# Editing a nanobody against a DUF3010 domain-containing protein

The target was a DUF3010 domain-containing protein from Gammaproteobacteria.

Target sequence: MKICAVELRSNEAVICLLSKSNGLFDIPECRAQKFIMQDSLNNEEMKKFQQTFQKLLNDYNVDRVVIRTRETRGKFAGSAVGFKLEAALQLIDGVEVDFMTNQEIKERLKRNPLGIEFRATGLRQFQEAAFMTGYAYLSK

Starting nanobody, numbered sequentially rather than by an antibody scheme: QVQLVESGGGLVQPRGSLRLSCAASGFTFSNYYMSWYRQAPGKEREMVSTISSSGGRINYSDSVKGRFTISRDNAKNTVYLHMNSLKPEDTAVYYCNALLNPDLPWGQGTQVTVSS

In silico complex, binder last:
Amino acid sequence: MKICAVELRSNEAVICLLSKSNGLFDIPECRAQKFIMQDSLNNEEMKKFQQTFQKLLNDYNVDRVVIRTRETRGKFAGSAVGFKLEAALQLIDGVEVDFMTNQEIKERLKRNPLGIEFRATGLRQFQEAAFMTGYAYLSK
Amino acid sequence: QVQLVESGGGLVQPRGSLRLSCAASGFTFSNYYMSWYRQAPGKEREMVSTISSSGGRINYSDSVKGRFTISRDNAKNTVYLHMNSLKPEDTAVYYCNALLNPDLPWGQGTQVTVSS
């Protein structure tokens, strides 16, 4: 199974591809590390975000998108732009979107520690939360 | 059965060079991120270097950066570690494995000894 793990933060969708096949993990090559929304009130920018993301999923044969959840209300609620990007991802035809809560991620990482320093992955520092979301999802 | 066979170790003087090889079988080697680890007596195993399936992403630990070079040959199912400017601190048994997959059977490793 190849997944695209997503952390939505501020006006950005930070991504990391991960796969697990026959019990073996891998970090597939990927041309993109994040997508930035400049103006979410611009209809063409929202459409381009969705189309660009869909093309990435198709080009890399991604089976599933996994999004780290955020609170919808309260002091620590996720940004409004982030929820607009989340909805755009959910509406992409031909790919399933699953969610991981912070609690689920923590519980799975406790049972399945990473076992290496994150920097050993060669990913960018800002991708760590997306990576840990995907690793936890595949660890079950 | 997955099998990883390390070779190329030996006794070498400081500032010397060695080339390690790891031959892999029992899985589709060309699809996986590969890594070199080392373990000195009485110490925990540590990551030395990593290389992506295509070779496009490479990482080194700070202790070896600039001195070691990782490479791979997917046609031969082999990952290499070219070690230059060797120091006594590099003395260890060297192992390869697929990154994030410590449950794969480890090989015997290959001993590298850097004598003063």

Every structure and outcome here came from computational prediction rather than measurement.

## 1. Tyr32Phe/Leu104Tyr

Tyr32Phe/Leu104Tyr was predicted to impair the binder's engagement with the target. In the starting design, Tyr32 of CDR1 lay against target Leu24, Phe25 and Asp26, while Leu104 of CDR3 also met target Leu24. With one hydroxyl removed and the leucine enlarged, the binder could not be placed reliably, so the cause stayed unclear. The starting design remained the current lead.

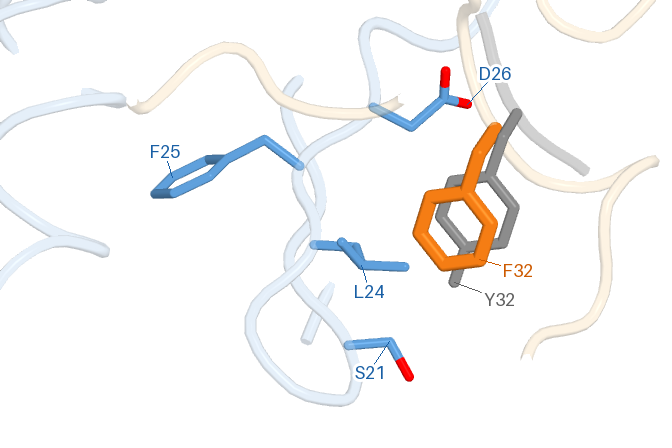
Tyr32Phe near target Leu24, Phe25 and Asp26, with the old side chain gray, the new one orange and target residues blue. Throughout, dashed lines are the polar contacts of just the one model drawn; the description keeps to bonds found in a majority of the models.

## 2. Ser52Lys/Arg57Gly

The predicted change in binding for Ser52Lys/Arg57Gly was a large decrease. In CDR2, Ser52 had hydrogen-bonded to target Glu29, and Arg57 had rested on target Gly122. The variant gave no dependable complex and was dropped. Lysine could in principle pair with glutamate, but it may have been too long here, or losing the arginine may have been costly.

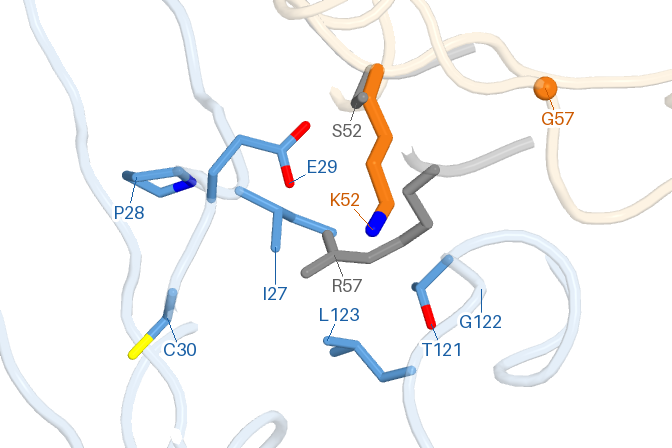
Ser52Lys/Arg57Gly laid onto the earlier pose, near target Glu29 and Gly122.

## 3. Ser52Leu/Arg57Leu

The Ser52Leu/Arg57Leu variant was computed to bind far less strongly than the current lead. Its placement was uncertain, and it was discarded. A leucine side chain cannot replace serine's hydrogen bond to target Glu29, a loss shared with the previous variant, although both also removed Arg57.

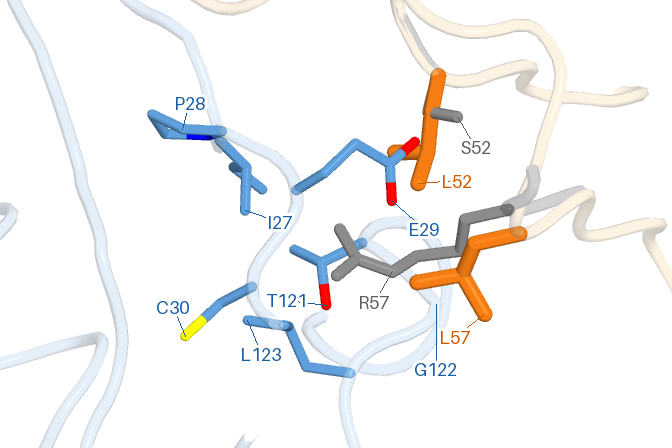
Ser52Leu/Arg57Leu superimposed on the earlier pose, beside target Ile27, Glu29 and Gly122.

## 4. Gly56Leu/Arg57Lys/Leu99Lys

In the prediction, Gly56Leu/Arg57Lys/Leu99Lys looked like a much worse binder than the current lead. Gly56 had grazed target Glu29, Arg57 had met target Gly122, and Leu99 of CDR3 had leaned on target Ile116. A charge beside that isoleucine was plausibly unfavorable, but three edits and no trustworthy structure left the cause open. None was kept.

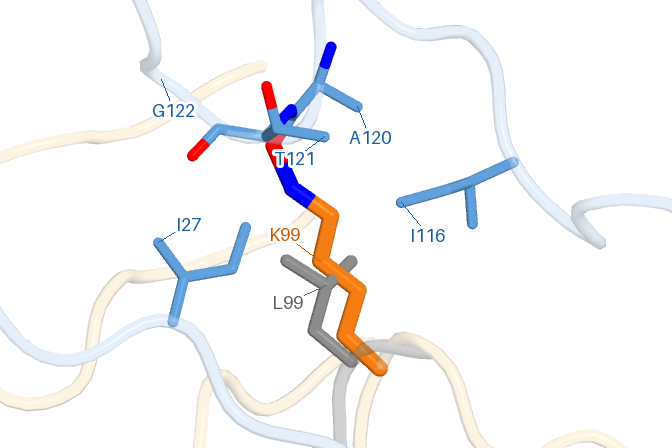
Leu99Lys among target Ile27, Ile116 and Ala120.

## 5. Asn31His/Tyr32Val

Predicted binding strength for Asn31His/Tyr32Val was higher than for the current lead. Position 31 stayed marginal, with histidine brushing target Phe25 as well as Asp26. Val32 retained only the tyrosine's contact with target Leu24.

Elsewhere, Ser53 gained a hydrogen bond to target Asp26, the Arg57 backbone bonded to target Glu29, and Leu99 reached target Ala120, while Ser54 lost its packing against target Glu29. A smaller residue at 32 may have let the binder settle differently. This variant became the current lead.

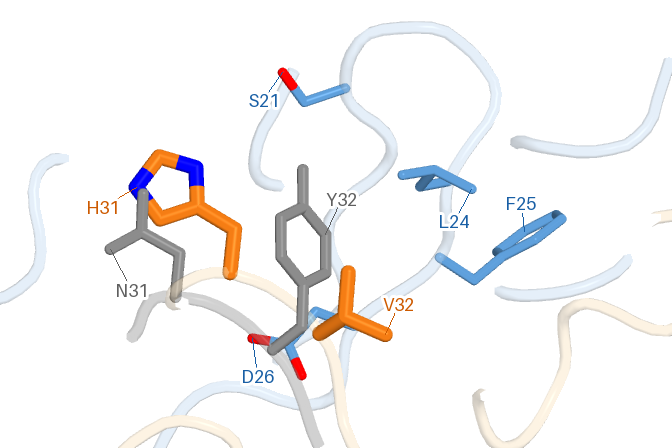
Asn31His/Tyr32Val alongside target Leu24, Phe25 and Asp26.

## 6. His31Asn/Tyr33Ser

With His31Asn/Tyr33Ser, the modelled association improved. The restored Asn31 only skimmed target Asp26. Tyr33 had touched target Ile27 and hydrogen-bonded to the backbone of target Thr121. Serine gave those up, kept the backbone bond to target Asp26 and added a side-chain bond to that residue.

Arg57 now lay against target Ile27, perhaps using room the ring had vacated. Both edits were carried forward, and the reversal at 31 showed that histidine was dispensable.

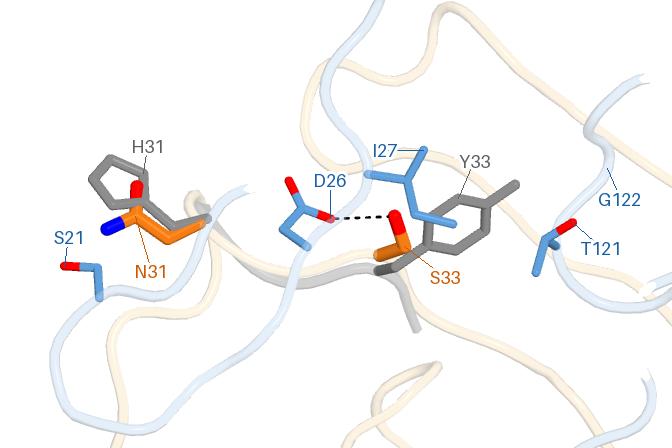
His31Asn/Tyr33Ser with target Asp26, Ile27 and Thr121.

## 7. Ser53Tyr/Asn101Ala

Taking on Ser53Tyr/Asn101Ala was expected to weaken engagement. Tyr53 exchanged serine's hydrogen bond to target Asp26 for contact with target Pro28 and Glu29, including a bond to the latter's backbone. In CDR3, Asn101 had nestled against target Leu24 and Phe25 and bonded to the Phe25 backbone, whereas alanine scarcely reached Leu24.

Val32, Arg57 and Leu99 also lost contacts. The losses apparently outweighed the gains, and the current lead stood.

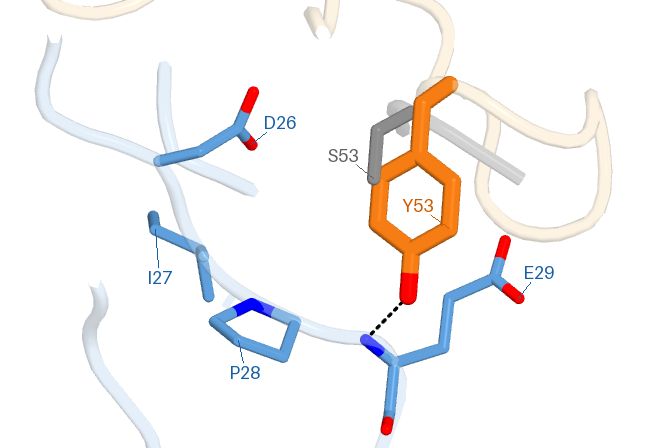
Ser53Tyr beside target Asp26, Pro28 and Glu29.

## 8. Ser33Tyr/Asn101Leu

For Ser33Tyr/Asn101Leu, the computed effect on binding was a steep decrease. The edits removed the side chains that hydrogen-bonded to target Asp26 and to the backbone of target Phe25. No reliable arrangement emerged, and the variant was set aside. The result fitted a preference for compact polar partners along this stretch.

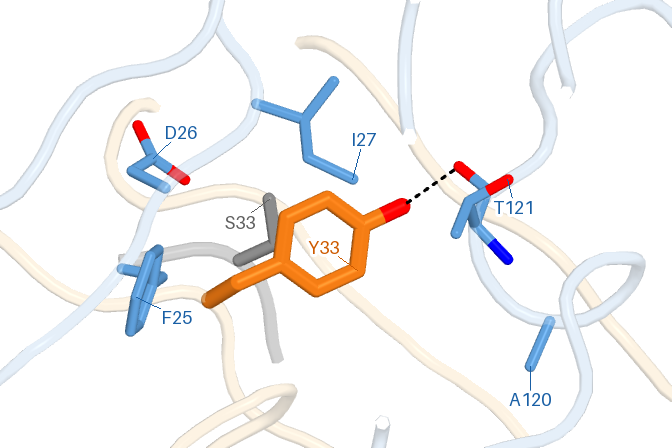
Ser33Tyr near target Asp26, Ile27 and Thr121.

## 9. Val32Met/Asn59Gln/Pro102Leu

The Val32Met/Asn59Gln/Pro102Leu variant was predicted to bind more strongly than the current lead. Met32 preserved the contact with target Leu24. In CDR3, Pro102 had lacked a steady partner, but leucine reached target Ile116, and Leu100 added contact with target Asp26.

In CDR2, Gln59 sat loosely where asparagine had bonded to the backbone of target Arg119 and rested on target Gly122, and Ser53 lost its bond to target Asp26. Extra hydrophobic packing was a plausible source of the gain, though no edit was isolated. All three were kept.

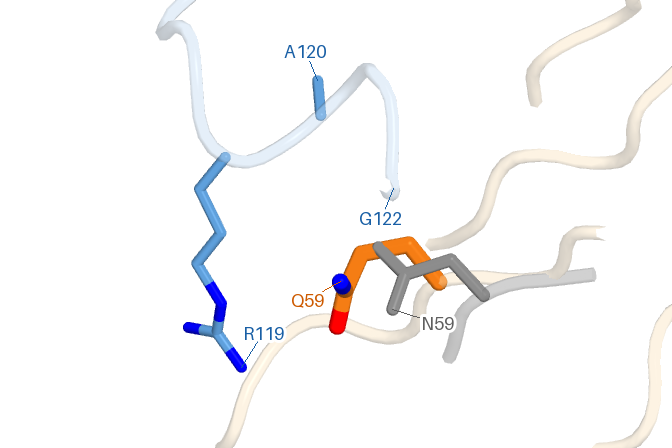
Asn59Gln facing target Arg119, Ala120 and Gly122.

## 10. Gly56Tyr/Leu100Met/Asn101Val

As modelled, Gly56Tyr/Leu100Met/Asn101Val looked like a far poorer binder than the current lead. Gly56 had hardly met target Glu29, but Leu100 had fitted among target Phe25, Asp26, Ile27, Ile116 and Phe131. Reshaping it while removing the bond from Asn101 to target Phe25 may have unseated CDR3. The variant had no convincing placement and was dropped.

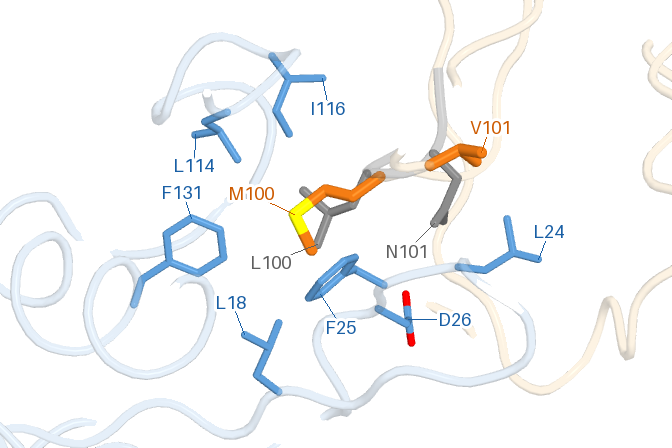
Leu100Met/Asn101Val amid target Leu24, Phe25, Ile116 and Phe131.

## 11. Ser33Lys/Leu100Asn

Computed binding strength for Ser33Lys/Leu100Asn was far below that of the current lead, which was retained. A long lysine replaced the serine bonded to target Asp26, and a polar amide replaced leucine in largely hydrophobic surroundings. Either could have been damaging, but the complex was too uncertain to say.

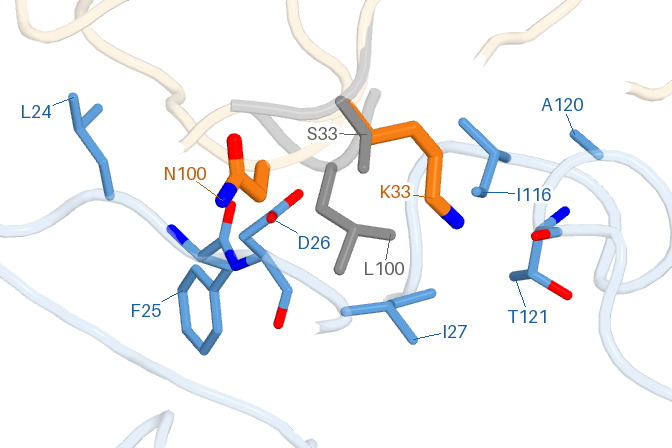
Ser33Lys/Leu100Asn laid onto the earlier pose, near target Phe25, Asp26 and Ile116.

## 12. Met32Arg/Gln59Leu/Asn101Phe

With Met32Arg/Gln59Leu/Asn101Phe, the predicted association deteriorated sharply. Arginine brought charge to a position that had touched target Leu24, and phenylalanine could not reproduce asparagine's bond to the target Phe25 backbone. Gln59 had made only glancing contact. Without a credible pose these explanations stayed tentative, and the edits were discarded.

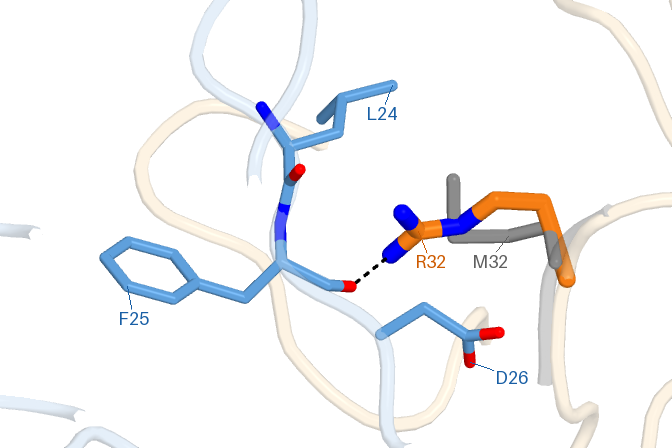
Met32Arg next to target Leu24, Phe25 and Asp26.

## 13. Ser54Ile/Gln59Asp

Ser54Ile/Gln59Asp was predicted to impair engagement. Ile54 still lay against target Glu29, but hydrogen-bonded through its backbone where serine had used its hydroxyl. Asp59 settled on target Gly122 without forming a salt bridge to target Arg119, and Thr50 lost its packing against target Ala120. A nearby opposite charge evidently did not guarantee pairing. The current lead was unchanged.

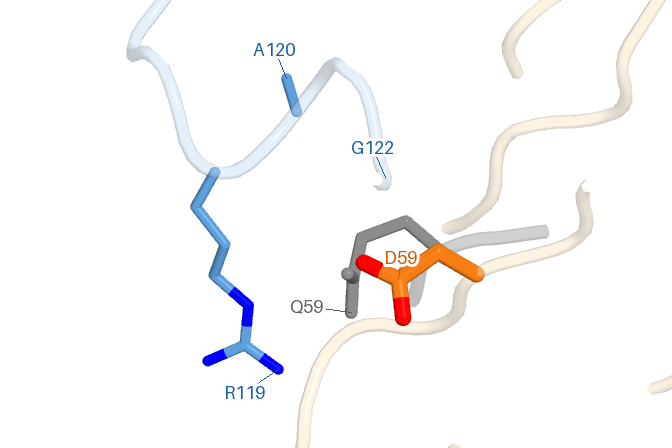
Gln59Asp beside target Arg119, Ala120 and Gly122.

## 14. Met32Tyr/Gln59Asn

The modelled change in binding for Met32Tyr/Gln59Asn was a decrease. Both restored residues gained contacts: Tyr32 spread across target Leu24, Phe25 and Asp26 and bonded to the target Ser21 backbone, while Asn59 recovered its bond to the target Arg119 backbone.

However, Thr50 and Leu99 no longer pressed against target Ala120, nor Leu100 against target Asp26. Local gains may have come at the expense of overall fit, and the variant was not kept.

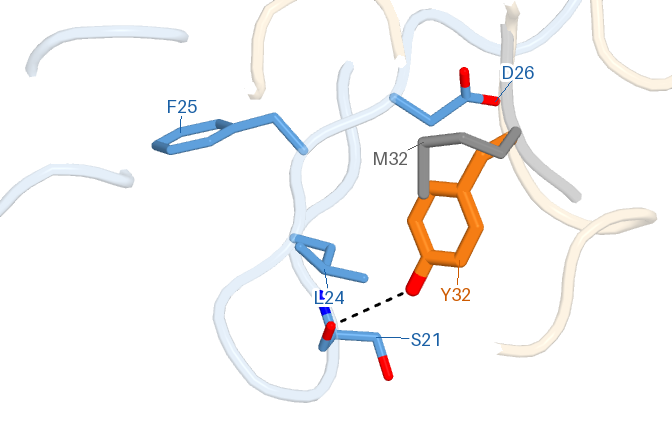
Met32Tyr with target Ser21, Leu24, Phe25 and Asp26.

## 15. Ser53Asp/Ser54Tyr

The Ser53Asp/Ser54Tyr variant was computed to bind more strongly than the current lead. Ser53 had only brushed target Asp26, and aspartate put a negative charge near both target Asp26 and Glu29, which did not explain a gain.

Position 54 lost its side-chain bond and packing with target Glu29, but the backbones of Tyr54, Gly55 and Gly56 now all bonded to that residue, and Ser52 packed against it. Backbone amides can cradle a carboxylate, which may have outweighed the repulsion. This variant became the current lead.

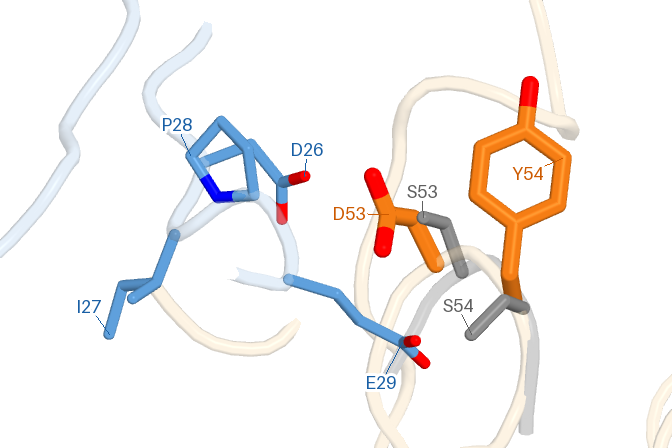
Ser53Asp/Ser54Tyr near target Asp26 and Glu29.

## 16. Ser52Gly/Leu100Trp

By prediction, Ser52Gly/Leu100Trp looked like a much weaker binder than the current lead. Glycine removed the hydroxyl bonded to target Glu29, and tryptophan may have been too large for leucine's place among target Phe25, Ile27, Ile116 and Phe131. No well-defined complex resulted, and the edits were rejected.

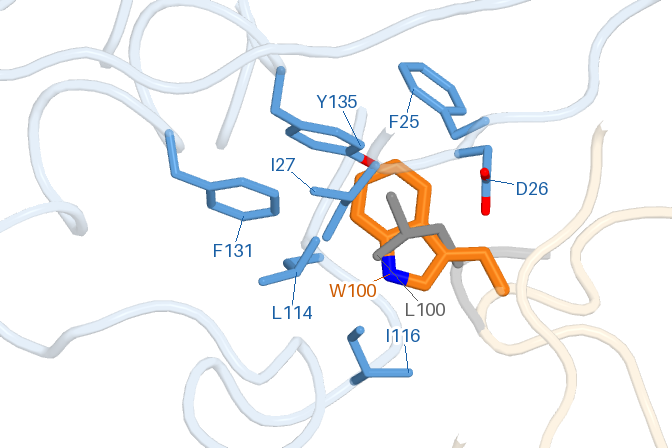
Leu100Trp among target Phe25, Ile27, Ile116 and Phe131.

## 17. Thr50Ser/Leu99Phe

Expected binding strength for Thr50Ser/Leu99Phe was far lower than for the current lead. Thr50 of CDR2 had both touched target Ala120 and bonded to its backbone. Serine made only faint contact despite keeping a hydroxyl.

Phe99 extended beyond target Ile116 to Ile27 and Thr121, while Arg57 lost target Leu123 and Gln59 lost the hold it had by then gained on target Arg119. The missing methyl or the larger ring may have loosened this side of the interface. The current lead stayed.

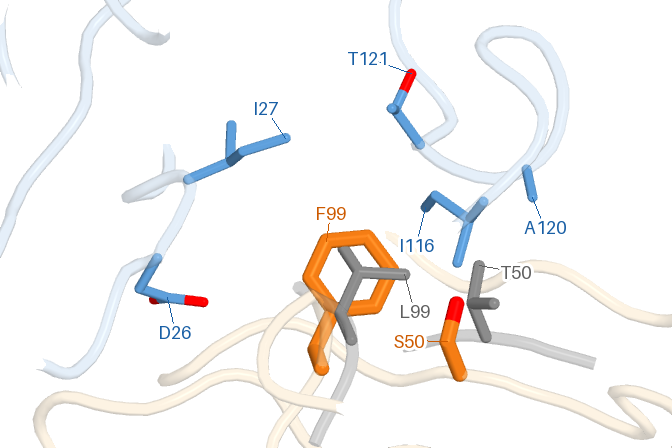
Thr50Ser/Leu99Phe with target Ile27, Ile116, Ala120 and Thr121.

## 18. Thr50Leu/Leu104Phe

With Thr50Leu/Leu104Phe, the computed association deteriorated greatly. Leucine lacked threonine's hydroxyl for the target Ala120 backbone, and phenylalanine added bulk where Leu104 had met target Leu24. The binder could not be positioned with confidence, so the two effects were unresolved, and neither edit was kept.

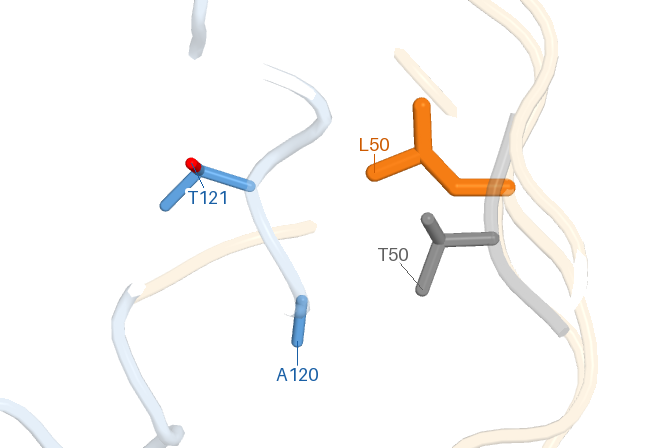
Thr50Leu beside target Ala120 and Thr121.

## The final design and what the target wants

The best design was variant 15, which had a confidently modelled interface and was predicted to bind far better than the start. It carried Tyr32Met/Tyr33Ser/Ser53Asp/Ser54Tyr/Asn59Gln/Pro102Leu.

Final sequence: QVQLVESGGGLVQPRGSLRLSCAASGFTFSNMSMSWYRQAPGKEREMVSTISDYGGRIQYSDSVKGRFTISRDNAKNTVYLHMNSLKPEDTAVYYCNALLNLDLPWGQGTQVTVSS

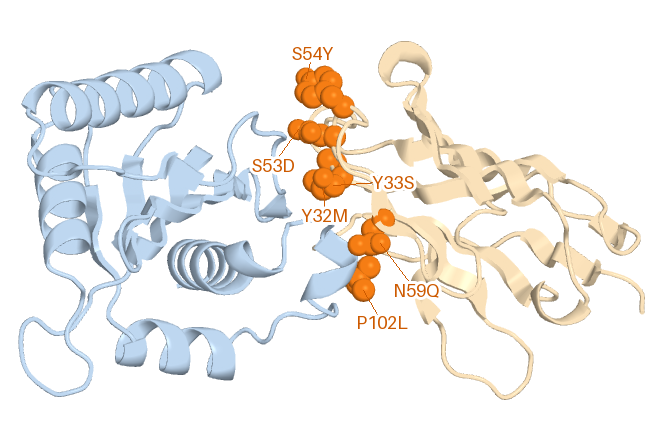
The final complex, with the target pale blue, the binder pale orange and side chains differing from the start as orange spheres.

Every variant combined edits, so preferences at single positions remained inferences. The predictions favored medium-sized nonpolar side chains against the target's hydrophobic surface: Leu100 among target Phe25, Ile27, Ile116 and Phe131, Leu99 and Leu102 on target Ile116, and Met32 and Leu104 on target Leu24.

Around these, they favored compact hydrogen-bonding residues: Ser33 for target Asp26, Asn101 for the target Phe25 backbone, Thr50 for the target Ala120 backbone, and Ser52 with the backbone of positions 54 to 56 for target Glu29. The longer Arg57 bridged the backbones of target Ile27 and Thr121, while Gln59 and framework Tyr60 and Asp62 held target Arg119, the last through a salt bridge.

The predictions disfavored variants that replaced Ser33, Thr50, Ser52, Arg57 or Asn101, or that put aromatic rings or strongly polar groups in place of the nonpolar residues at 32, 99, 100 or 104. Extra contacts at an edited position were a poor guide when the rest of the interface loosened.